Minibinder design against an E2F/DP family winged-helix domain

The site on this target, an E2F/DP family winged-helix DNA-binding domain-containing protein, posed a mixed chemical problem. Its helices exposed aliphatic side chains next to arginines and an aspartate, with a loop and a strand bearing a tryptophan alongside. A binder had to cover nonpolar surface while accommodating the charges around it. All structures and binding outcomes described here were computed, and none was measured.

Target sequence: HKIRSGVSGKLLPSETSLRSRCDTSLGLLTQKFADMLRHSPDGVLDLNVVCQKLGAPKRRVYDITNVLEGIKLIRKKSKSHIQWL

Starting binder sequence: SRERERERRRRIIELLEAVARILQLRAEELGDEEVADQLLRALRVIKRMAGGRFRRLFERLEREFESFKRSGESPKEIIRKVMEAIHAVVRRNQ

Co-folded model of the target and the binder:
Amino acid sequence: HKIRSGVSGKLLPSETSLRSRCDTSLGLLTQKFADMLRHSPDGVLDLNVVCQKLGAPKRRVYDITNVLEGIKLIRKKSKSHIQWL
Amino acid sequence: SRERERERRRRIIELLEAVARILQLRAEELGDEEVADQLLRALRVIKRMAGGRFRRLFERLEREFESFKRSGESPKEIIRKVMEAIHAVVRRNQ
């Protein structure tokens, strides 16, 4: 249902679908993030390192950690460090 | 603008799926009952973040969750059915 692609011609499904299914898909990112938490010392992660290693935008990572903090599964130890509870 | 609204919608839906997947993966460590409870809490947190535009969707997911508990569904089945509902939302917005 892409109507707005004035330059698109036939770009689609490659652009959006590939992103959802390719190596940086949301499912792969969440798996890697969960693995990093599982293997972290004392359950502590540096979010800057997370963003760098996963190639994920900071905003997406922080949105996720804000929810996890809101349900009290993690706490923020500092501006960039979280701890799994 | 309309582009900003569509991007905000995409971000909220992706956020819901991401948190739900993380909780599902944690079920091996936390146990299915705790993960099901945390999933409900996460739905409520994201509902507050999303504002009124997704209110109906999240209220429906909450009602389904409560219905599954009332009918005696196991925590594992509750998680599975809620994940199916979330994936249906994701597909509709692709």

The 94-residue starting binder met the target through two helices. The first ran from the target's Arg59 and Arg60, across Leu26, Ile64 and Val67, to Arg38 and Trp84. The second lay over the target's Val67 and Ile71. Each design carried one mutation and was compared with the reference, the best design up to that point, which was initially the starting binder.

1. Glutamate in place of Leu25, on the binder's first helix, gave a far poorer predicted binder. The leucine had rested against the target's Ala34, whereas the glutamate formed a salt bridge with the target's Arg38. The pose shifted, and although new contacts appeared near the target's Gly27 and Thr30, the binder's Ala18 and Ile22 left the target's Ile64 and Phe33, respectively. The ion pair apparently could not make up for the lost nonpolar fit.

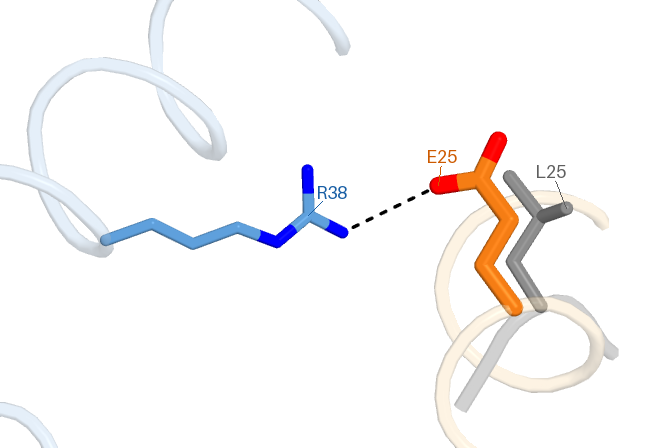
Glutamate in place of Leu25 near the target's Arg38, with the old binder laid onto the new pose and the old side chain in gray, the new one in orange and target residues in blue. Only one of the repeated predictions is pictured each time, with dashes for its possible hydrogen bonds; a bond that most other predictions lack is treated as absent in the text.

2. With asparagine in place of Leu25, the design ranked far lower. The amide only grazed the target's Arg38, and the contact with Ala34 was gone. Again the pose moved, separating the binder's Ala18 from the target's Ile64. Since charged and neutral polar replacements both fared badly, a hydrophobic side chain here probably helped hold the helix in position.

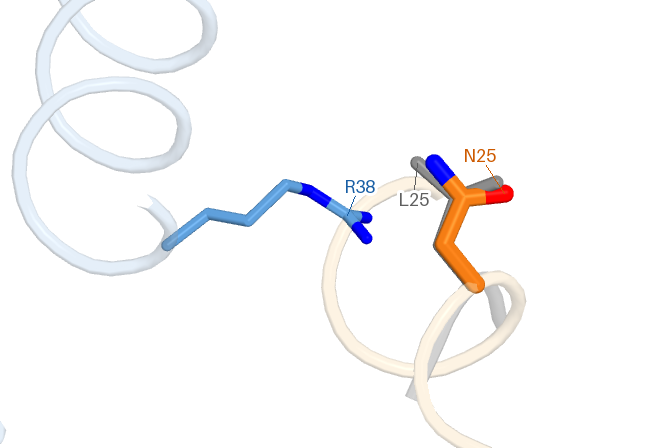
Asparagine in place of Leu25 near the target's Arg38, with the old binder laid onto the new pose.

3. Asparagine in place of Ala42, on the second helix, made a much poorer predicted binder. The alanine had sat against the target's Ile71, and the mutant could not be docked with confidence. A larger, polar group may have been hard to accommodate where a methyl had met nonpolar surface.

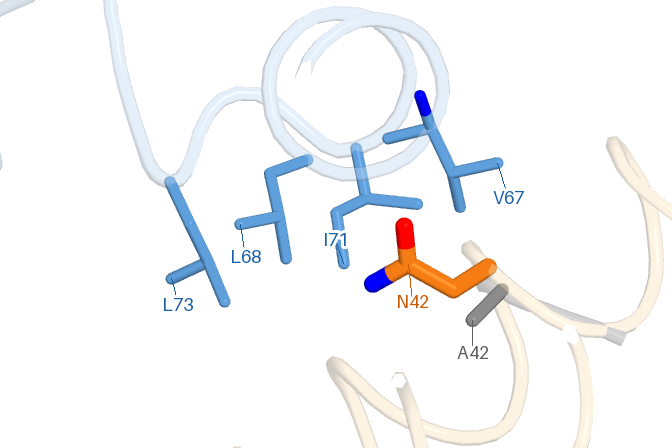
Asparagine in place of Ala42, laid onto the earlier design's pose, with the target's Val67, Leu68, Ile71 and Leu73.

4. Lysine in place of Met49 left the ranking about the same. This second-helix position traded a nonpolar contact with the target's Val67 for a salt bridge with the neighboring Asp63. The two interactions seemed to be of similar worth, as might be expected where hydrophobic and charged surface meet. The reference kept its methionine.

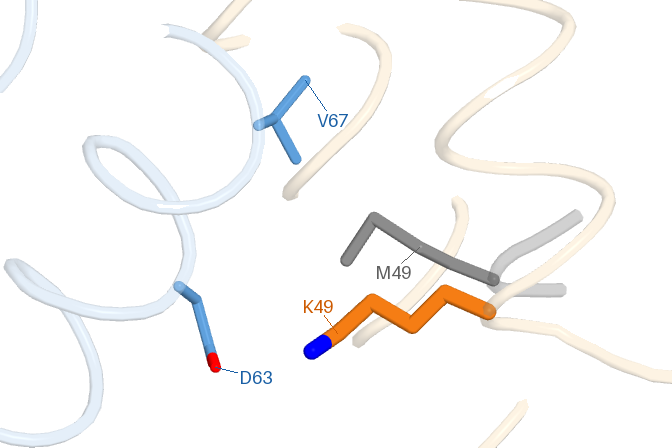
Lysine in place of Met49, with the target's Asp63 and Val67.

5. The design with phenylalanine in place of Leu15 ranked far below the reference. From the first helix, the leucine had nestled against the target's Asp63, Ile64 and Val67. No reliable binding pose emerged with phenylalanine. The ring preserved hydrophobicity, so its bulk and flat shape were the likelier difficulty.

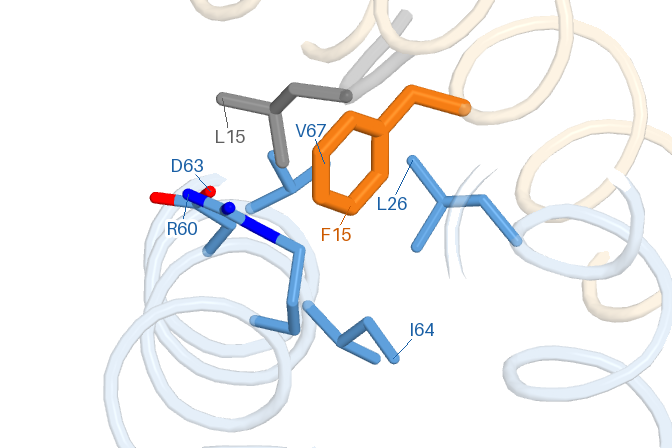
Phenylalanine in place of Leu15, with the target's Leu26, Arg60, Asp63, Ile64 and Val67.

6. Isoleucine in place of Leu15 yielded a poorer predicted binder. It still touched the target's Asp63 but no longer reached Ile64 or Val67. The two isomers differ in where the side chain branches, and branching next to the backbone presumably put the methyl groups in the wrong place for this surface.

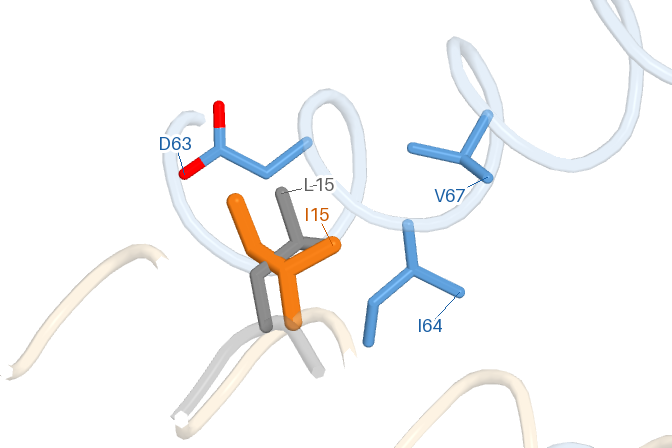
Isoleucine in place of Leu15, with the target's Asp63, Ile64 and Val67.

7. Asparagine in place of Leu15 sent the design far down the ranking. It only brushed the target's Asp63 and lost Ile64 and Val67. Contacts gained elsewhere, including the binder's Val19 with the target's Leu68, did not compensate. Asparagine branches much as leucine does but is polar, so the replacements at this position together suggested a need for both leucine's shape and its hydrophobicity.

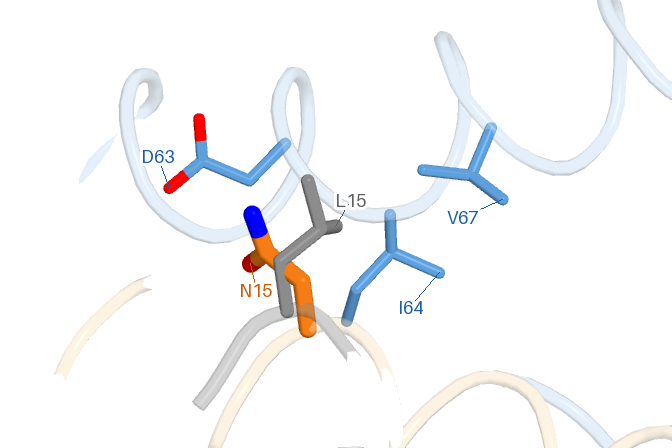
Asparagine in place of Leu15, with the target's Asp63, Ile64 and Val67.

8. Methionine in place of Ile46, on the second helix, produced a far poorer predicted binder. Both side chains touched the target's Val67, and the mutant even added contacts elsewhere, with the target's Thr30 and Gly70. The contacts therefore did not explain the result. One possibility was that the more rigid isoleucine better supported the packing between the binder's own helices.

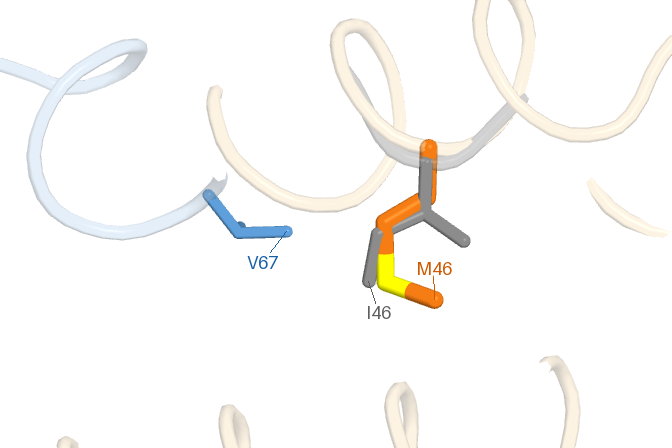
Methionine in place of Ile46, with the target's Val67.

9. With proline in place of Arg21, the design ranked much lower. The arginine had lain along the target's Gly27 and Thr30, and the proline mutant had no dependable docked arrangement. Proline lacks the backbone hydrogen that a helix needs for its hydrogen bonds, so it probably distorted the first helix in the middle of the interface. That left open whether arginine itself was needed.

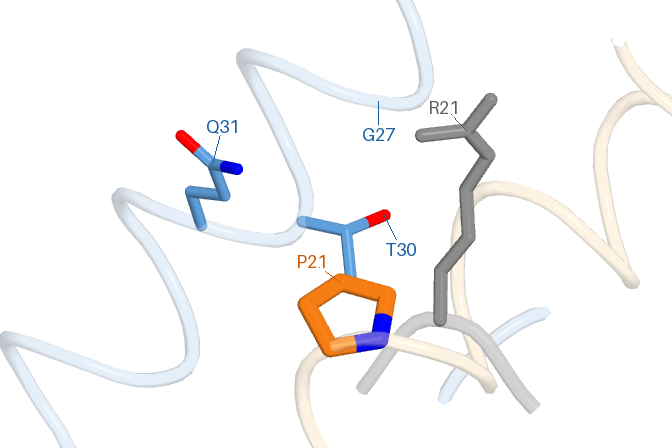
Proline in place of Arg21, with the target's Gly27, Thr30 and Gln31.

10. Valine in place of the binder's Arg26 gave a much poorer predicted binder. The arginine had extended from the first helix to the target's Trp84, on a strand. With valine, the prediction did not settle on a convincing complex. A short, branched side chain was probably unable to reach the indole ring, and valine is also less suited to a helix.

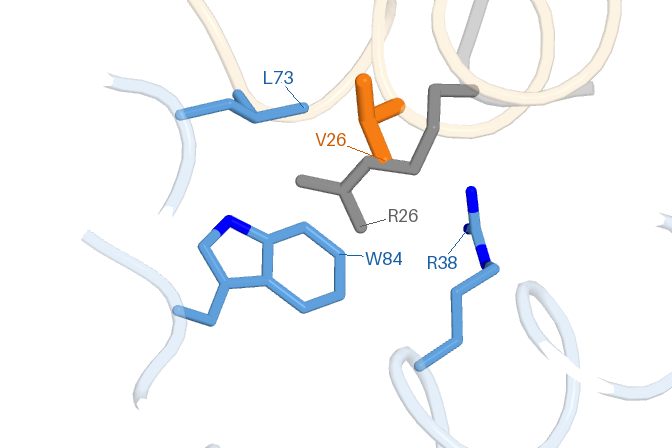
Valine in place of the binder's Arg26, with the target's Arg38, Leu73 and Trp84.

11. Leucine in place of Ala18 ranked lower than the reference. The alanine, on the first helix, had touched the target's Leu26 and Ile64. Leucine kept these contacts and also reached the target's Leu29 and Thr30, so the broader contact brought no benefit. The larger side chain may have crowded a spot where the helices approached closely.

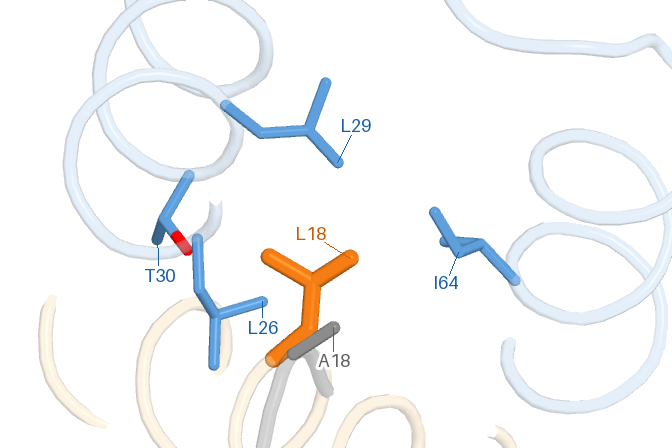
Leucine in place of Ala18, with the target's Leu26, Leu29, Thr30 and Ile64.

12. Methionine in place of Ala42 resulted in a far poorer predicted binder. The alanine's close fit against the target's Ile71 gave way to a complex that could not be modelled reliably. A nonpolar replacement had now fared as badly as the polar asparagine, which pointed to lack of room as the common cause.

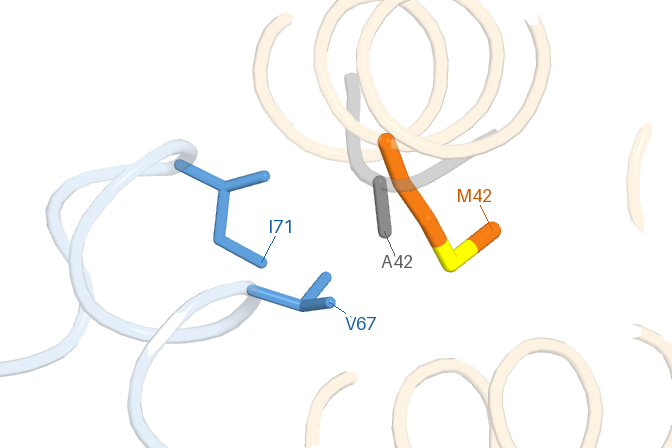
Methionine in place of Ala42, with the target's Val67 and Ile71.

13. Lysine in place of Glu17, on the first helix, lowered the ranking. The glutamate had leaned on the target's Leu26, while the lysine made no consistent contact with the target. A new contact between the binder's Val45 and the target's Gly70 did not offset this. The charge reversal may also have mattered in an already arginine-rich helix, although the glutamate had formed no salt bridge with the target.

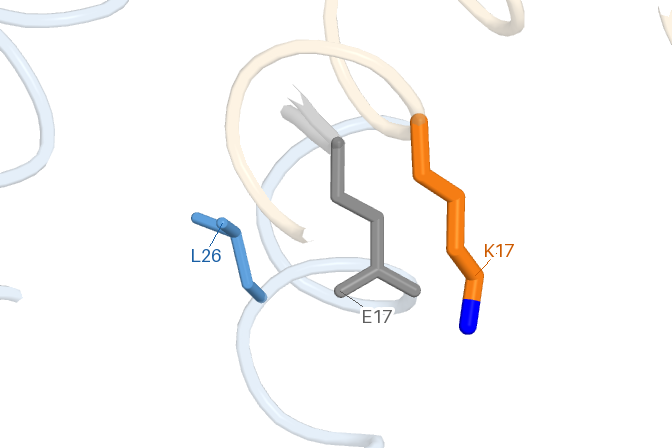
Lysine in place of Glu17, with the target's Leu26.

14. Glutamate in place of Leu23 made a far poorer predicted binder. The leucine, on the first helix, had covered the target's Ile71, and the mutant found no trustworthy pose. Pressing a carboxylate against an aliphatic side chain strips it of water without supplying a partner, which was a plausible cause.

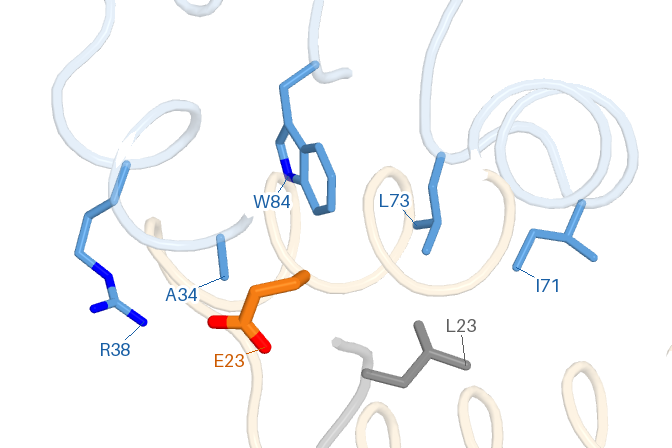
Glutamate in place of Leu23, laid onto the earlier design's pose, with the target's Ala34, Arg38, Ile71, Leu73 and Trp84.

15. Lysine in place of the binder's Gln38 gave a far better predicted binder. The glutamine, on the second helix, had only skimmed the target's Ile71 and Leu73. The lysine hydrogen-bonded to the backbone of Ile71 and lay against Leu73 in the following loop. The binder's Leu23 and Leu30 also came into contact with Leu73, and its Val45 with the target's Gly70. Lysine probably suited this spot because its amine could meet a backbone carbonyl at the end of a target helix while its methylene chain covered nonpolar surface. This design became the reference.

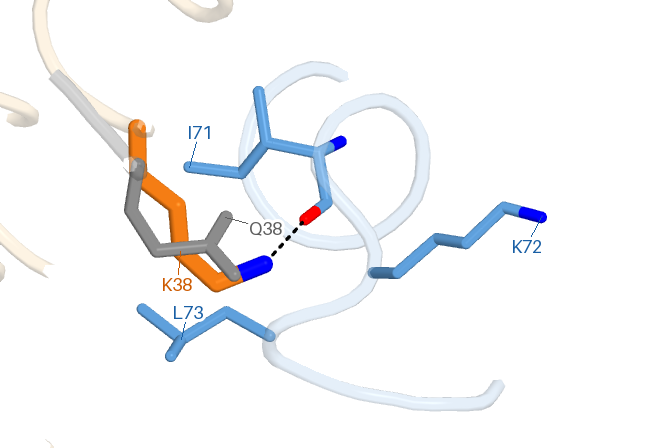
Lysine in place of the binder's Gln38, with the target's Ile71, Lys72 and Leu73.

16. Methionine in place of the binder's Arg26, added to the Lys38 design, ranked higher. It kept the contact with the target's Trp84 and also reached Ala34. The binder's Leu25 and Glu29 gained contacts with the target's Thr30 and Trp84, respectively, while others lapsed, including that of the binder's Leu23 with the target's Leu73. Unlike valine, methionine retained a long, flexible reach, and it removed a positive charge from the vicinity of the target's Arg38. That combination may explain the gain. The design with both Met26 and Lys38 became the reference.

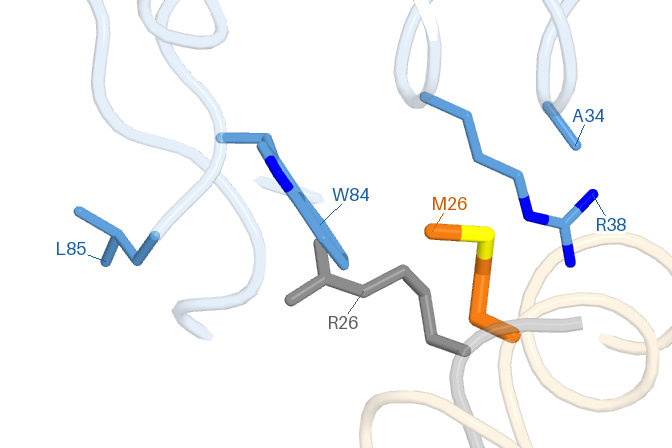
Methionine in place of the binder's Arg26, with the target's Ala34, Arg38, Trp84 and Leu85.

17. Glutamate in place of Arg11, on the first helix, gave a poorer predicted binder than that reference. The arginine had sat near the like charge of the target's Arg59, and the glutamate turned this into a salt bridge. However, the binder's Arg8 now came close to Arg59, its Arg41 and Ala42 lost the target's Ile71, and its Leu25 lost the target's Thr30. The local electrostatic gain appeared to be outweighed by looser packing elsewhere, and Arg11 was retained.

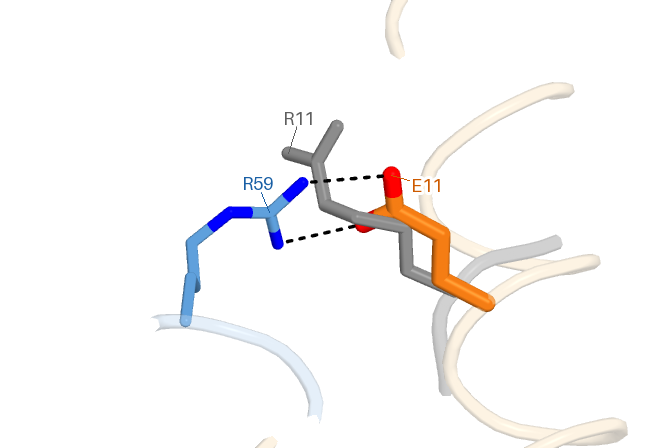
Glutamate in place of Arg11, with the target's Arg59.

The best design overall was design 16, with methionine in place of Arg26 and lysine in place of Gln38. It ranked far higher than the starting binder, and its interface was predicted with confidence.

Final binder sequence: SRERERERRRRIIELLEAVARILQLMAEELGDEEVADKLLRALRVIKRMAGGRFRRLFERLEREFESFKRSGESPKEIIRKVMEAIHAVVRRNQ

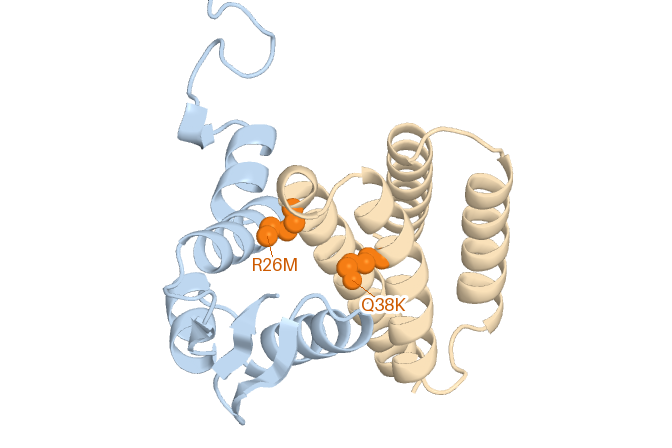
The whole final complex, with the target in pale blue, the binder in pale orange and the side chains that differ from the start, Met26 and Lys38, as orange spheres.

The predictions favored a closely fitted hydrophobic center on the binder: Leu15 against the target's Ile64 and Val67, Ile46 against Val67, Leu23 against Ile71, and Leu25 against Ala34. They preferred small side chains at binder positions 18 and 42, facing the target's Ile64 and Ile71. Toward the edge, they favored long, flexible ones, with methionine at binder position 26 reaching the target's Trp84 and lysine at binder position 38 bonding to the backbone of Ile71. Glutamate was preferred to lysine at position 17, while position 49 accepted methionine or lysine. The predictions argued against polar residues at 15, 23 and 25, extra bulk at 18 and 42, a short side chain at 26, and proline within the first helix. They also discouraged assuming that one hydrophobic residue could stand in for another at 15 or 46, or that a new salt bridge would repay the loss of nonpolar packing.